# Side-chain replacements in a minibinder against a GNAT family protein

The target is a GNAT family protein with the sequence: MLVNTKIEDLDQIIAMETHSDNSAFVFPNSREEHLDLISNNDINHFVLKEANGSLIGYVILAGLTNANKSIELRRIVISKKGKGYGRKTLKKIKDYCFSELQCHRLWLDVLEVNERARYLYQTEGFKEEGILRDSIFKDGEYQNLIIMSMLESEYRNQKK

The starting design is a 64-residue minibinder: SRADLLARALALAEEFIEDYIEENGDENEFEFKFEFDGDSLTLYDKVKKKGDPEWKRSKLKLKA

Co-folded model of the target and the binder:
Amino acid sequence: MLVNTKIEDLDQIIAMETHSDNSAFVFPNSREEHLDLISNNDINHFVLKEANGSLIGYVILAGLTNANKSIELRRIVISKKGKGYGRKTLKKIKDYCFSELQCHRLWLDVLEVNERARYLYQTEGFKEEGILRDSIFKDGEYQNLIIMSMLESEYRNQKK
Amino acid sequence: SRADLLARALALAEEFIEDYIEENGDENEFEFKFEFDGDSLTLYDKVKKKGDPEWKRSKLKLKA
């Protein structure tokens, strides 16, 4: 389940970021950057644990203090692929943001080439709203980021 | 290539089906359409959970 990240979790988190599947689409944070995020009241930093207590991912939400009630899903990393954990975690994040935090808008960016994540987000009800052209330099070339979002009314329609 | 685009689209659809069945059981209807246009493919998906009168749908455009 999603629980608040503790300092003791950071070594495993950093190892997740540097593993080949995740490193293709994620810029890693340093240990110091993660520490800053954990202490920031505008940020939720969660780890995902299996029933046996094993760490299998982490999540960063930003904008908790945003006056426009617009929350960013800044990072979602799942180390255990092929088990539906990405979709399950995204559903929990939507419920937390819209039901508990009562945000109006949940948004994210995703590399244009990350077709798997784009399809996951869209099948979970996120809509593409724009392209940030040449916003990321990665693997020797400039790449685009796609901005996607979901609104509170759309979340409530999914729940009916 | 068109073959490459199709293989990528099928992989996405397969993962979606596996996830959906794990969550909702195996009595569901799925429809997928693959529409080629130049160097791109649009994957359309429709899913209906058994007992639910409403189809849910989305689409994704893949580029070569």

All structures and binding outcomes described here are computed predictions, not measurements.

## S to A at position 58 and L to D at position 62

The starting design is the first reference. This candidate alters its third strand, where S58 rests against target Q122 and L62 against target E115. The calculation strongly disfavors the pair, and the reference stands.

No reliable binding pose emerges. Aspartate would put a negative charge beside target E115, a plausible source of repulsion, although the effects of the two replacements cannot be separated.

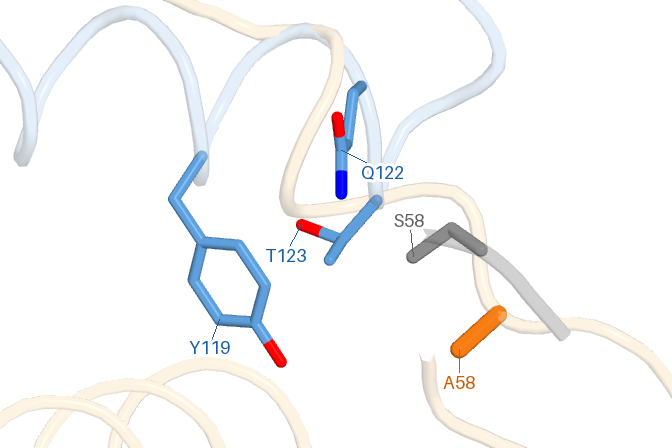
S to A at position 58 is overlaid on the earlier pose, with the old side chain gray, the new one orange, and target Y119, Q122 and T123 blue. Dashes in these pictures mark polar contacts in a single prediction; only those that persist from model to model count as bonds in the text.

## D to S at position 45

Binder D45, on the second strand, lies against target Y119 and hydrogen bonds to it. With serine here, predicted affinity increases, and the candidate becomes the reference.

S45 keeps both interactions, while binder L60 gains contact with target E115. A small neutral hydroxyl probably supplies the hydrogen bond without the cost of stripping water from a charged carboxylate.

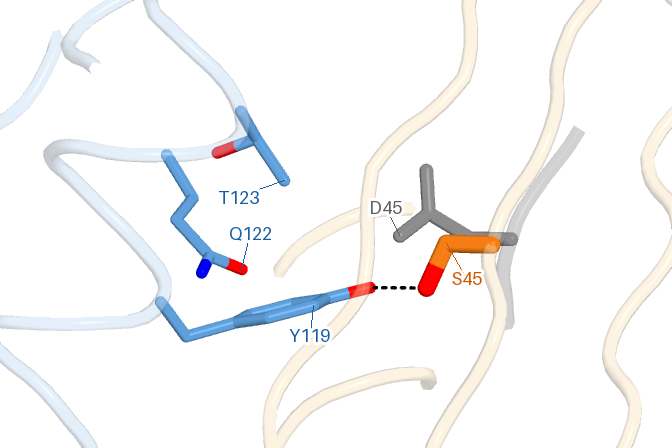
D to S at position 45 is shown with target Y119, Q122 and T123.

## A to K at position 13

In the binder's first helix, A13 only grazes target Y119. The lysine candidate scores below the reference and is set aside.

K13 makes no closer contact with the tyrosine, and binder E15 gains packing against target R116. These contacts do not explain the decline.

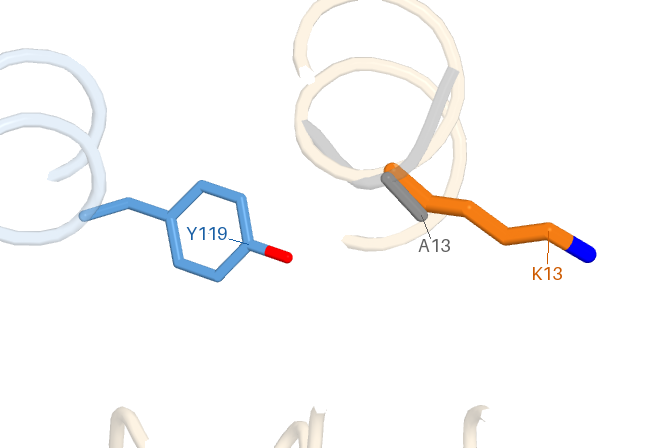
A to K at position 13 is shown beside target Y119.

## L to Y at position 12

Binder L12 extends from the first helix to meet target R116 and Y119. Tyrosine ranks far worse, so leucine stays.

The complex can no longer be modelled with confidence. A rigid ring with a polar tip may be too large for the space that leucine fills.

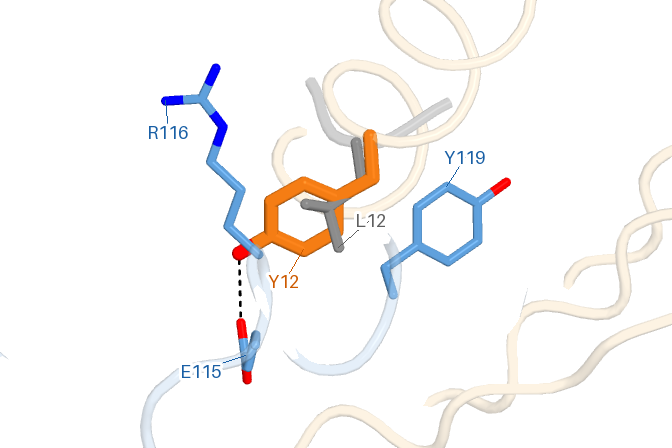
L to Y at position 12 appears with target E115, R116 and Y119.

## E to D at position 15 and E to Y at position 23

Both glutamates belong to the binder's first helix. E15 forms a salt bridge with target R116, while E23 lies along target K91 and pairs with its charge. Predicted affinity decreases when both are replaced, and neither change is kept.

D15 preserves its salt bridge. Y23 leans on target K88 and K91 but offers no opposite charge, and binder L60 loses contact with target E115. The missing charge pair is a likely cause, though the shorter acid at position 15 could contribute.

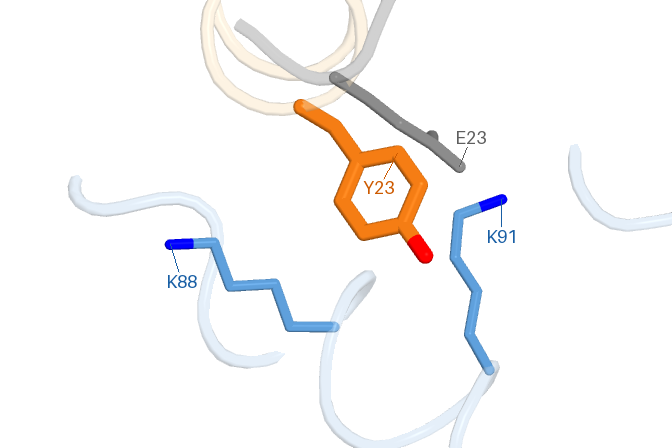
E to Y at position 23 is shown with target K88 and K91.

## E to A at position 22 and E to K at position 54

Binder E22, in the first helix, forms a salt bridge with target K88, and binder E54, in a loop, forms one with target K160. The candidate scores about level with the reference, which is retained.

Neither new residue holds a lasting contact with the target, and binder L60 loses its packing against target Q122. Both salt bridges appear dispensable, as ion pairs exposed to water often are.

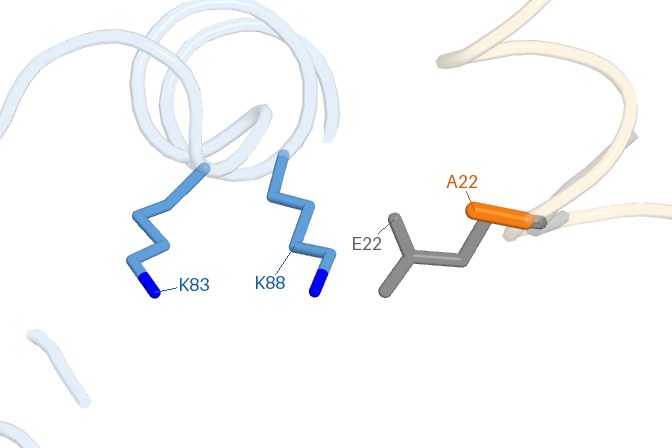
E to A at position 22 appears with target K83 and K88.

## L to A at position 60

From the third strand, binder L60 nestles among target E115, R118, Y119 and Q122. Shortening it to alanine sharply decreases predicted affinity, and the reference keeps leucine.

A60 reaches only target Y119. Leucine's branched hydrocarbon probably fills the space between that ring and the carbon stems of the surrounding polar side chains, which a methyl group cannot span.

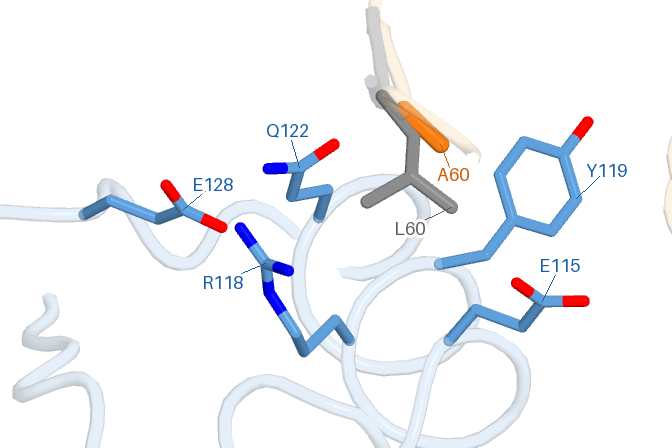
L to A at position 60 is shown among target E115, R118, Y119, Q122 and E128.

## F to Y at position 16 and S to A at position 58

Binder F16, in the first helix, sits against target R87, Y119 and T123. On the third strand, S58 touches target Q122 and T123. This pair is favored by the calculation and joins S45 in a new reference.

Y16 and A58 keep the same partners, while binder L60 loses contact with target Q122, so the contacts offer no clear explanation. Tyrosine's hydroxyl may suit the polar surroundings of target R87, or alanine may be easier to bury than serine. Neither replacement can be credited alone.

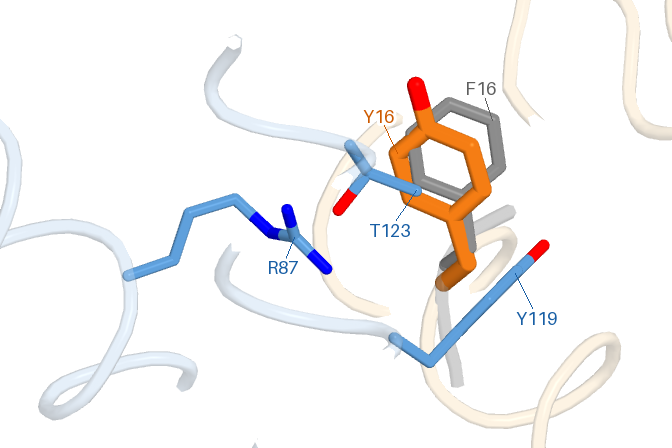
F to Y at position 16 is shown with target R87, Y119 and T123.

## R to V at position 8 and A to G at position 13

In the first helix, binder R8 makes a salt bridge with target E115, and A13 brushes target Y119. The candidate ranks far worse than the reference and is dropped.

Its placement on the target is uncertain. Valine cannot pair with a negative charge, and both valine and glycine are poorer helix formers than the residues they replace. A lost salt bridge, a less stable helix or both could be responsible.

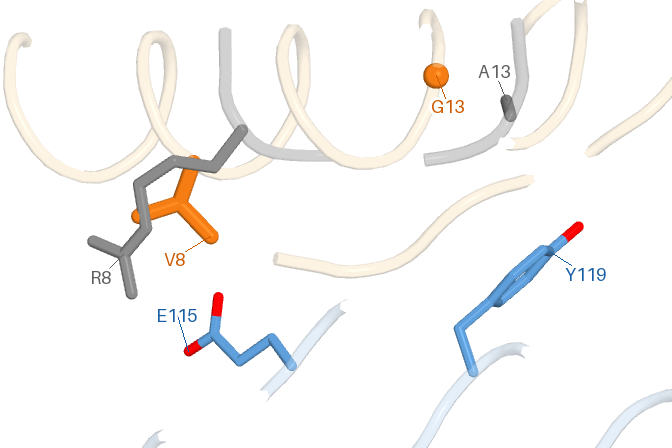
R to V at position 8 and A to G at position 13 appear with target E115 and Y119.

## L to R at position 60

In the current reference, the binder's strand residue L60 contacts target E115, R118 and Y119. Arginine is heavily disfavored by the calculation and is not carried forward.

The prediction yields no dependable pose. Although arginine might pair with target E115, it would also bring a long, positively charged side chain close to target R118. Together with the alanine result, this suggests that the site needs nonpolar bulk of about leucine's size.

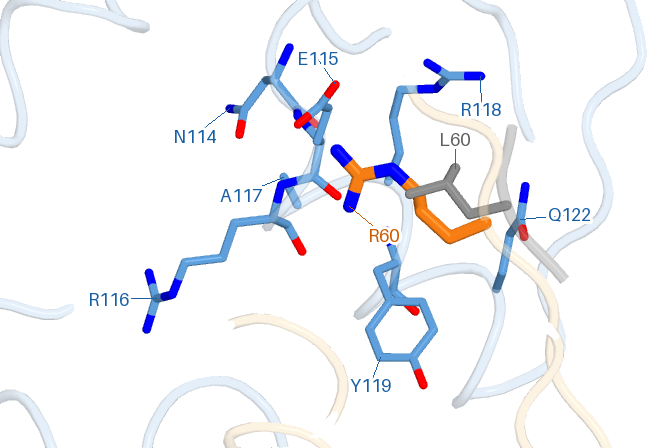
L to R at position 60 is overlaid on the earlier pose, near target residues including E115, R118, Y119 and Q122.

## Y to A at position 16 and K to H at position 59

Binder Y16 lays its ring against target R87, Y119 and T123, while K59, on the third strand, makes a backbone hydrogen bond to target Q122. The double replacement scores far below the reference and is discarded.

A16 scarcely reaches target R87 and Y119, H59 only skims target Q122, and binder S45 no longer packs against target Y119. Removing the ring probably leaves a gap that loosens neighboring contacts, but histidine may share the blame.

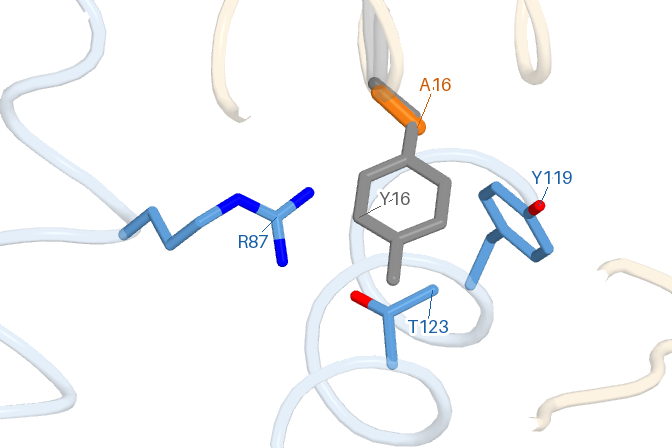
Y to A at position 16 is shown with target R87, Y119 and T123.

## D to E at position 37 and K to A at position 59

Binder D37, on the first strand, has no persistent partner on the target. K59 has its backbone hydrogen bond to target Q122. The candidate ranks better and takes over as the reference, carrying both replacements.

E37 likewise stays out of steady contact, and A59 retains the hydrogen bond, which needs no lysine side chain. The gain is therefore not evident from the contacts. Shedding a positive charge may help near a site rich in arginine and lysine, but an effect of E37 cannot be excluded.

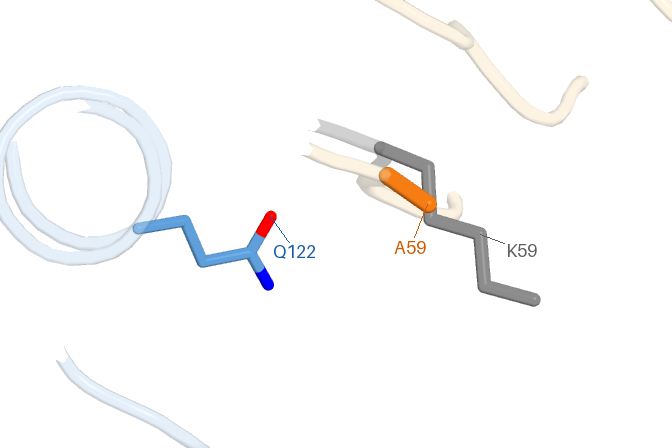
K to A at position 59 appears beside target Q122.

## L to H at position 60 and L to V at position 62

Along the binder's third strand, L60 now touches target R118, Y119 and Q122, and L62 rests on target E115. Predicted affinity decreases steeply with these replacements, so both leucines remain.

H60 keeps the same neighbors and adds a hydrogen bond to target Q122, whereas V62 hardly reaches target E115. The added bond apparently cannot offset the burial of a more polar ring, the weaker packing at position 62, or the two together.

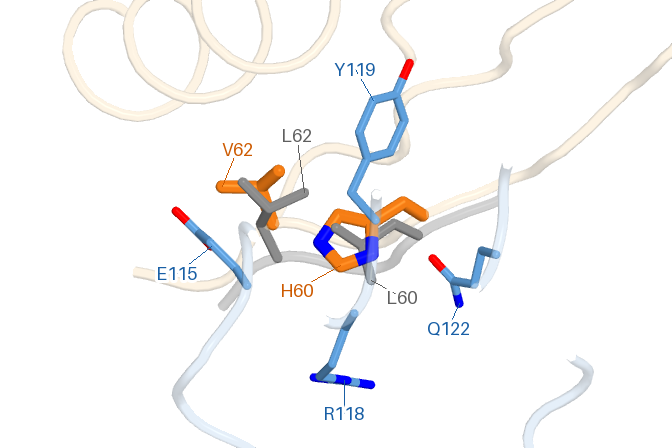
L to H at position 60 and L to V at position 62 are shown with target E115, R118, Y119 and Q122.

## Y to E at position 16 and A to P at position 59

The binder's helical Y16 meets target R87, Y119 and T123, and the backbone of A59 bonds to target Q122. The calculation disfavors this candidate by a wide margin, leaving the reference unchanged.

No trustworthy model of the complex results. Glutamate could attract target R87 but lacks the broad face of an aromatic ring. Proline has no backbone amide hydrogen and tends to distort strands, so either replacement could account for the loss.

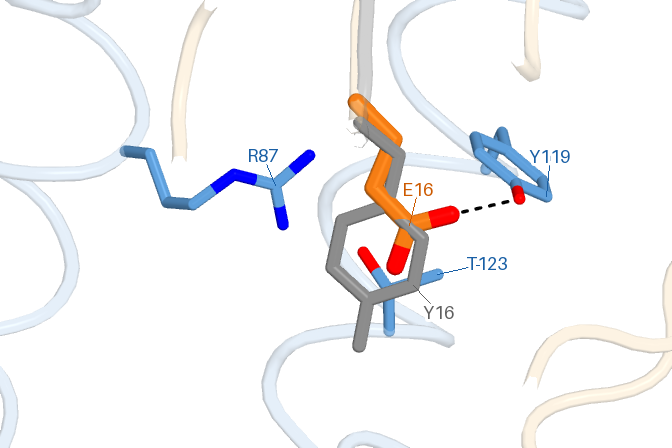
Y to E at position 16 appears with target R87, Y119 and T123.

## E to Y at position 23 and A to Y at position 58

Binder E23, in the first helix, packs against target K91 and forms a salt bridge with it. On the third strand, A58 lies against target Q122 and T123. With tyrosine at both positions, the candidate ranks worse and is not adopted.

Each ring touches the same target residues as its predecessor, but the salt bridge is gone. As in the earlier Y23 candidate, lost charge pairing is a reasonable explanation, though extra bulk at position 58 may also carry a cost.

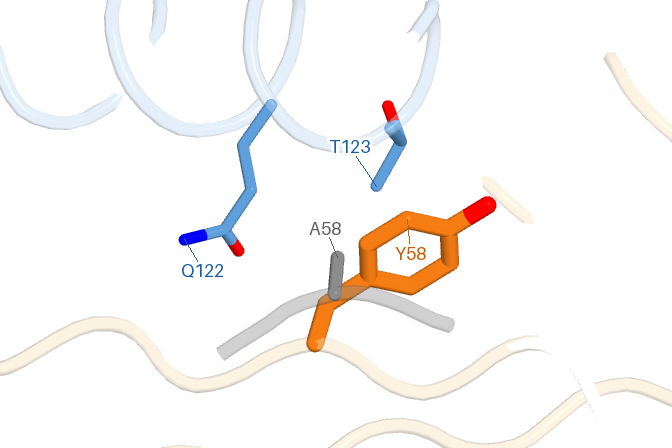
A to Y at position 58 is shown with target Q122 and T123.

## A to W at position 13 and E to A at position 23

Within the first helix, binder A13 has only a glancing contact with target Y119, while E23 pairs with target K91. This candidate scores far below the reference, and neither replacement is kept.

Despite its size, W13 still only grazes the tyrosine. A23 has no stable target contact, and binder S45 loses its packing against target Y119. The lost salt bridge may be compounded by tryptophan disturbing the binder's own fold.

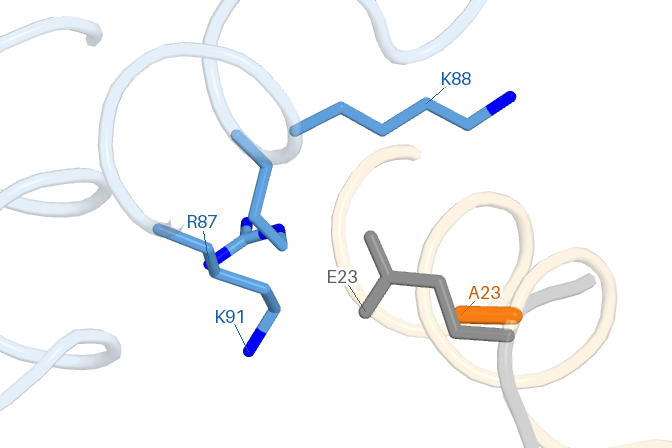
E to A at position 23 appears with target R87, K88 and K91.

## The final design

The best design overall is the last reference: SRADLLARALALAEEYIEDYIEENGDENEFEFKFEFEGDSLTLYSKVKKKGDPEWKRAALKLKA

It carries F to Y at position 16, D to E at position 37, D to S at position 45, S to A at position 58 and K to A at position 59. It ranks far better than the starting design, and its interface is predicted with confidence.

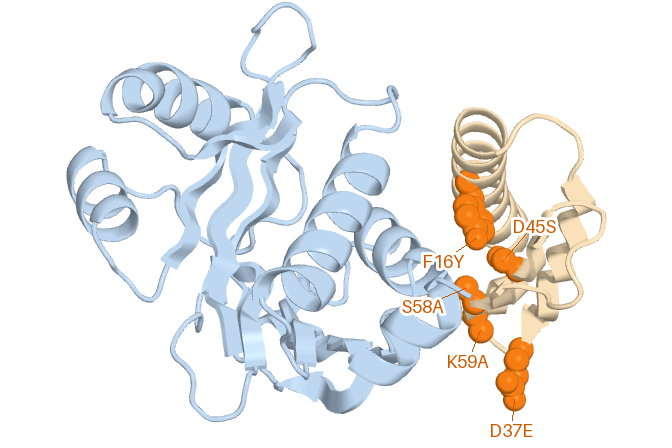
The whole final complex is shown with the target pale blue, the binder pale orange, and side chains that differ from the start as orange spheres.

## What this target wants from a binder

The predictions favor close, largely nonpolar packing around target Y119, supplied by binder L12, Y16, L43 and L60. The clearest evidence is for leucine at position 60, where alanine and arginine each rank far worse, and at position 12, where tyrosine does. At position 45, neutral serine is preferred to aspartate as the hydrogen-bond partner of target Y119. An aromatic ring at position 16 and leucine at position 62 also appear valuable, although that evidence comes from paired replacements. The same caution applies to alanine at positions 58 and 59, where the strand keeps its backbone bond to target Q122.

Around this core, the favored designs match the target's charges: binder R8 with target E115, binder E15 with target R116, binder D19 with target R87, and binder E23 with target K91. Every candidate lacking E23 ranks worse, though each has another replacement, whereas the pairing of binder E22 with target K88 seems optional. Binder D19 and L43 are never varied, so their roles rest on modelled contacts alone.

The predictions argue against shrinking or charging position 60 and against lysine at position 13. Less directly, they discourage removing the ring at position 16, placing an acid at position 62 or proline at position 59, and trading A13 for glycine or tryptophan.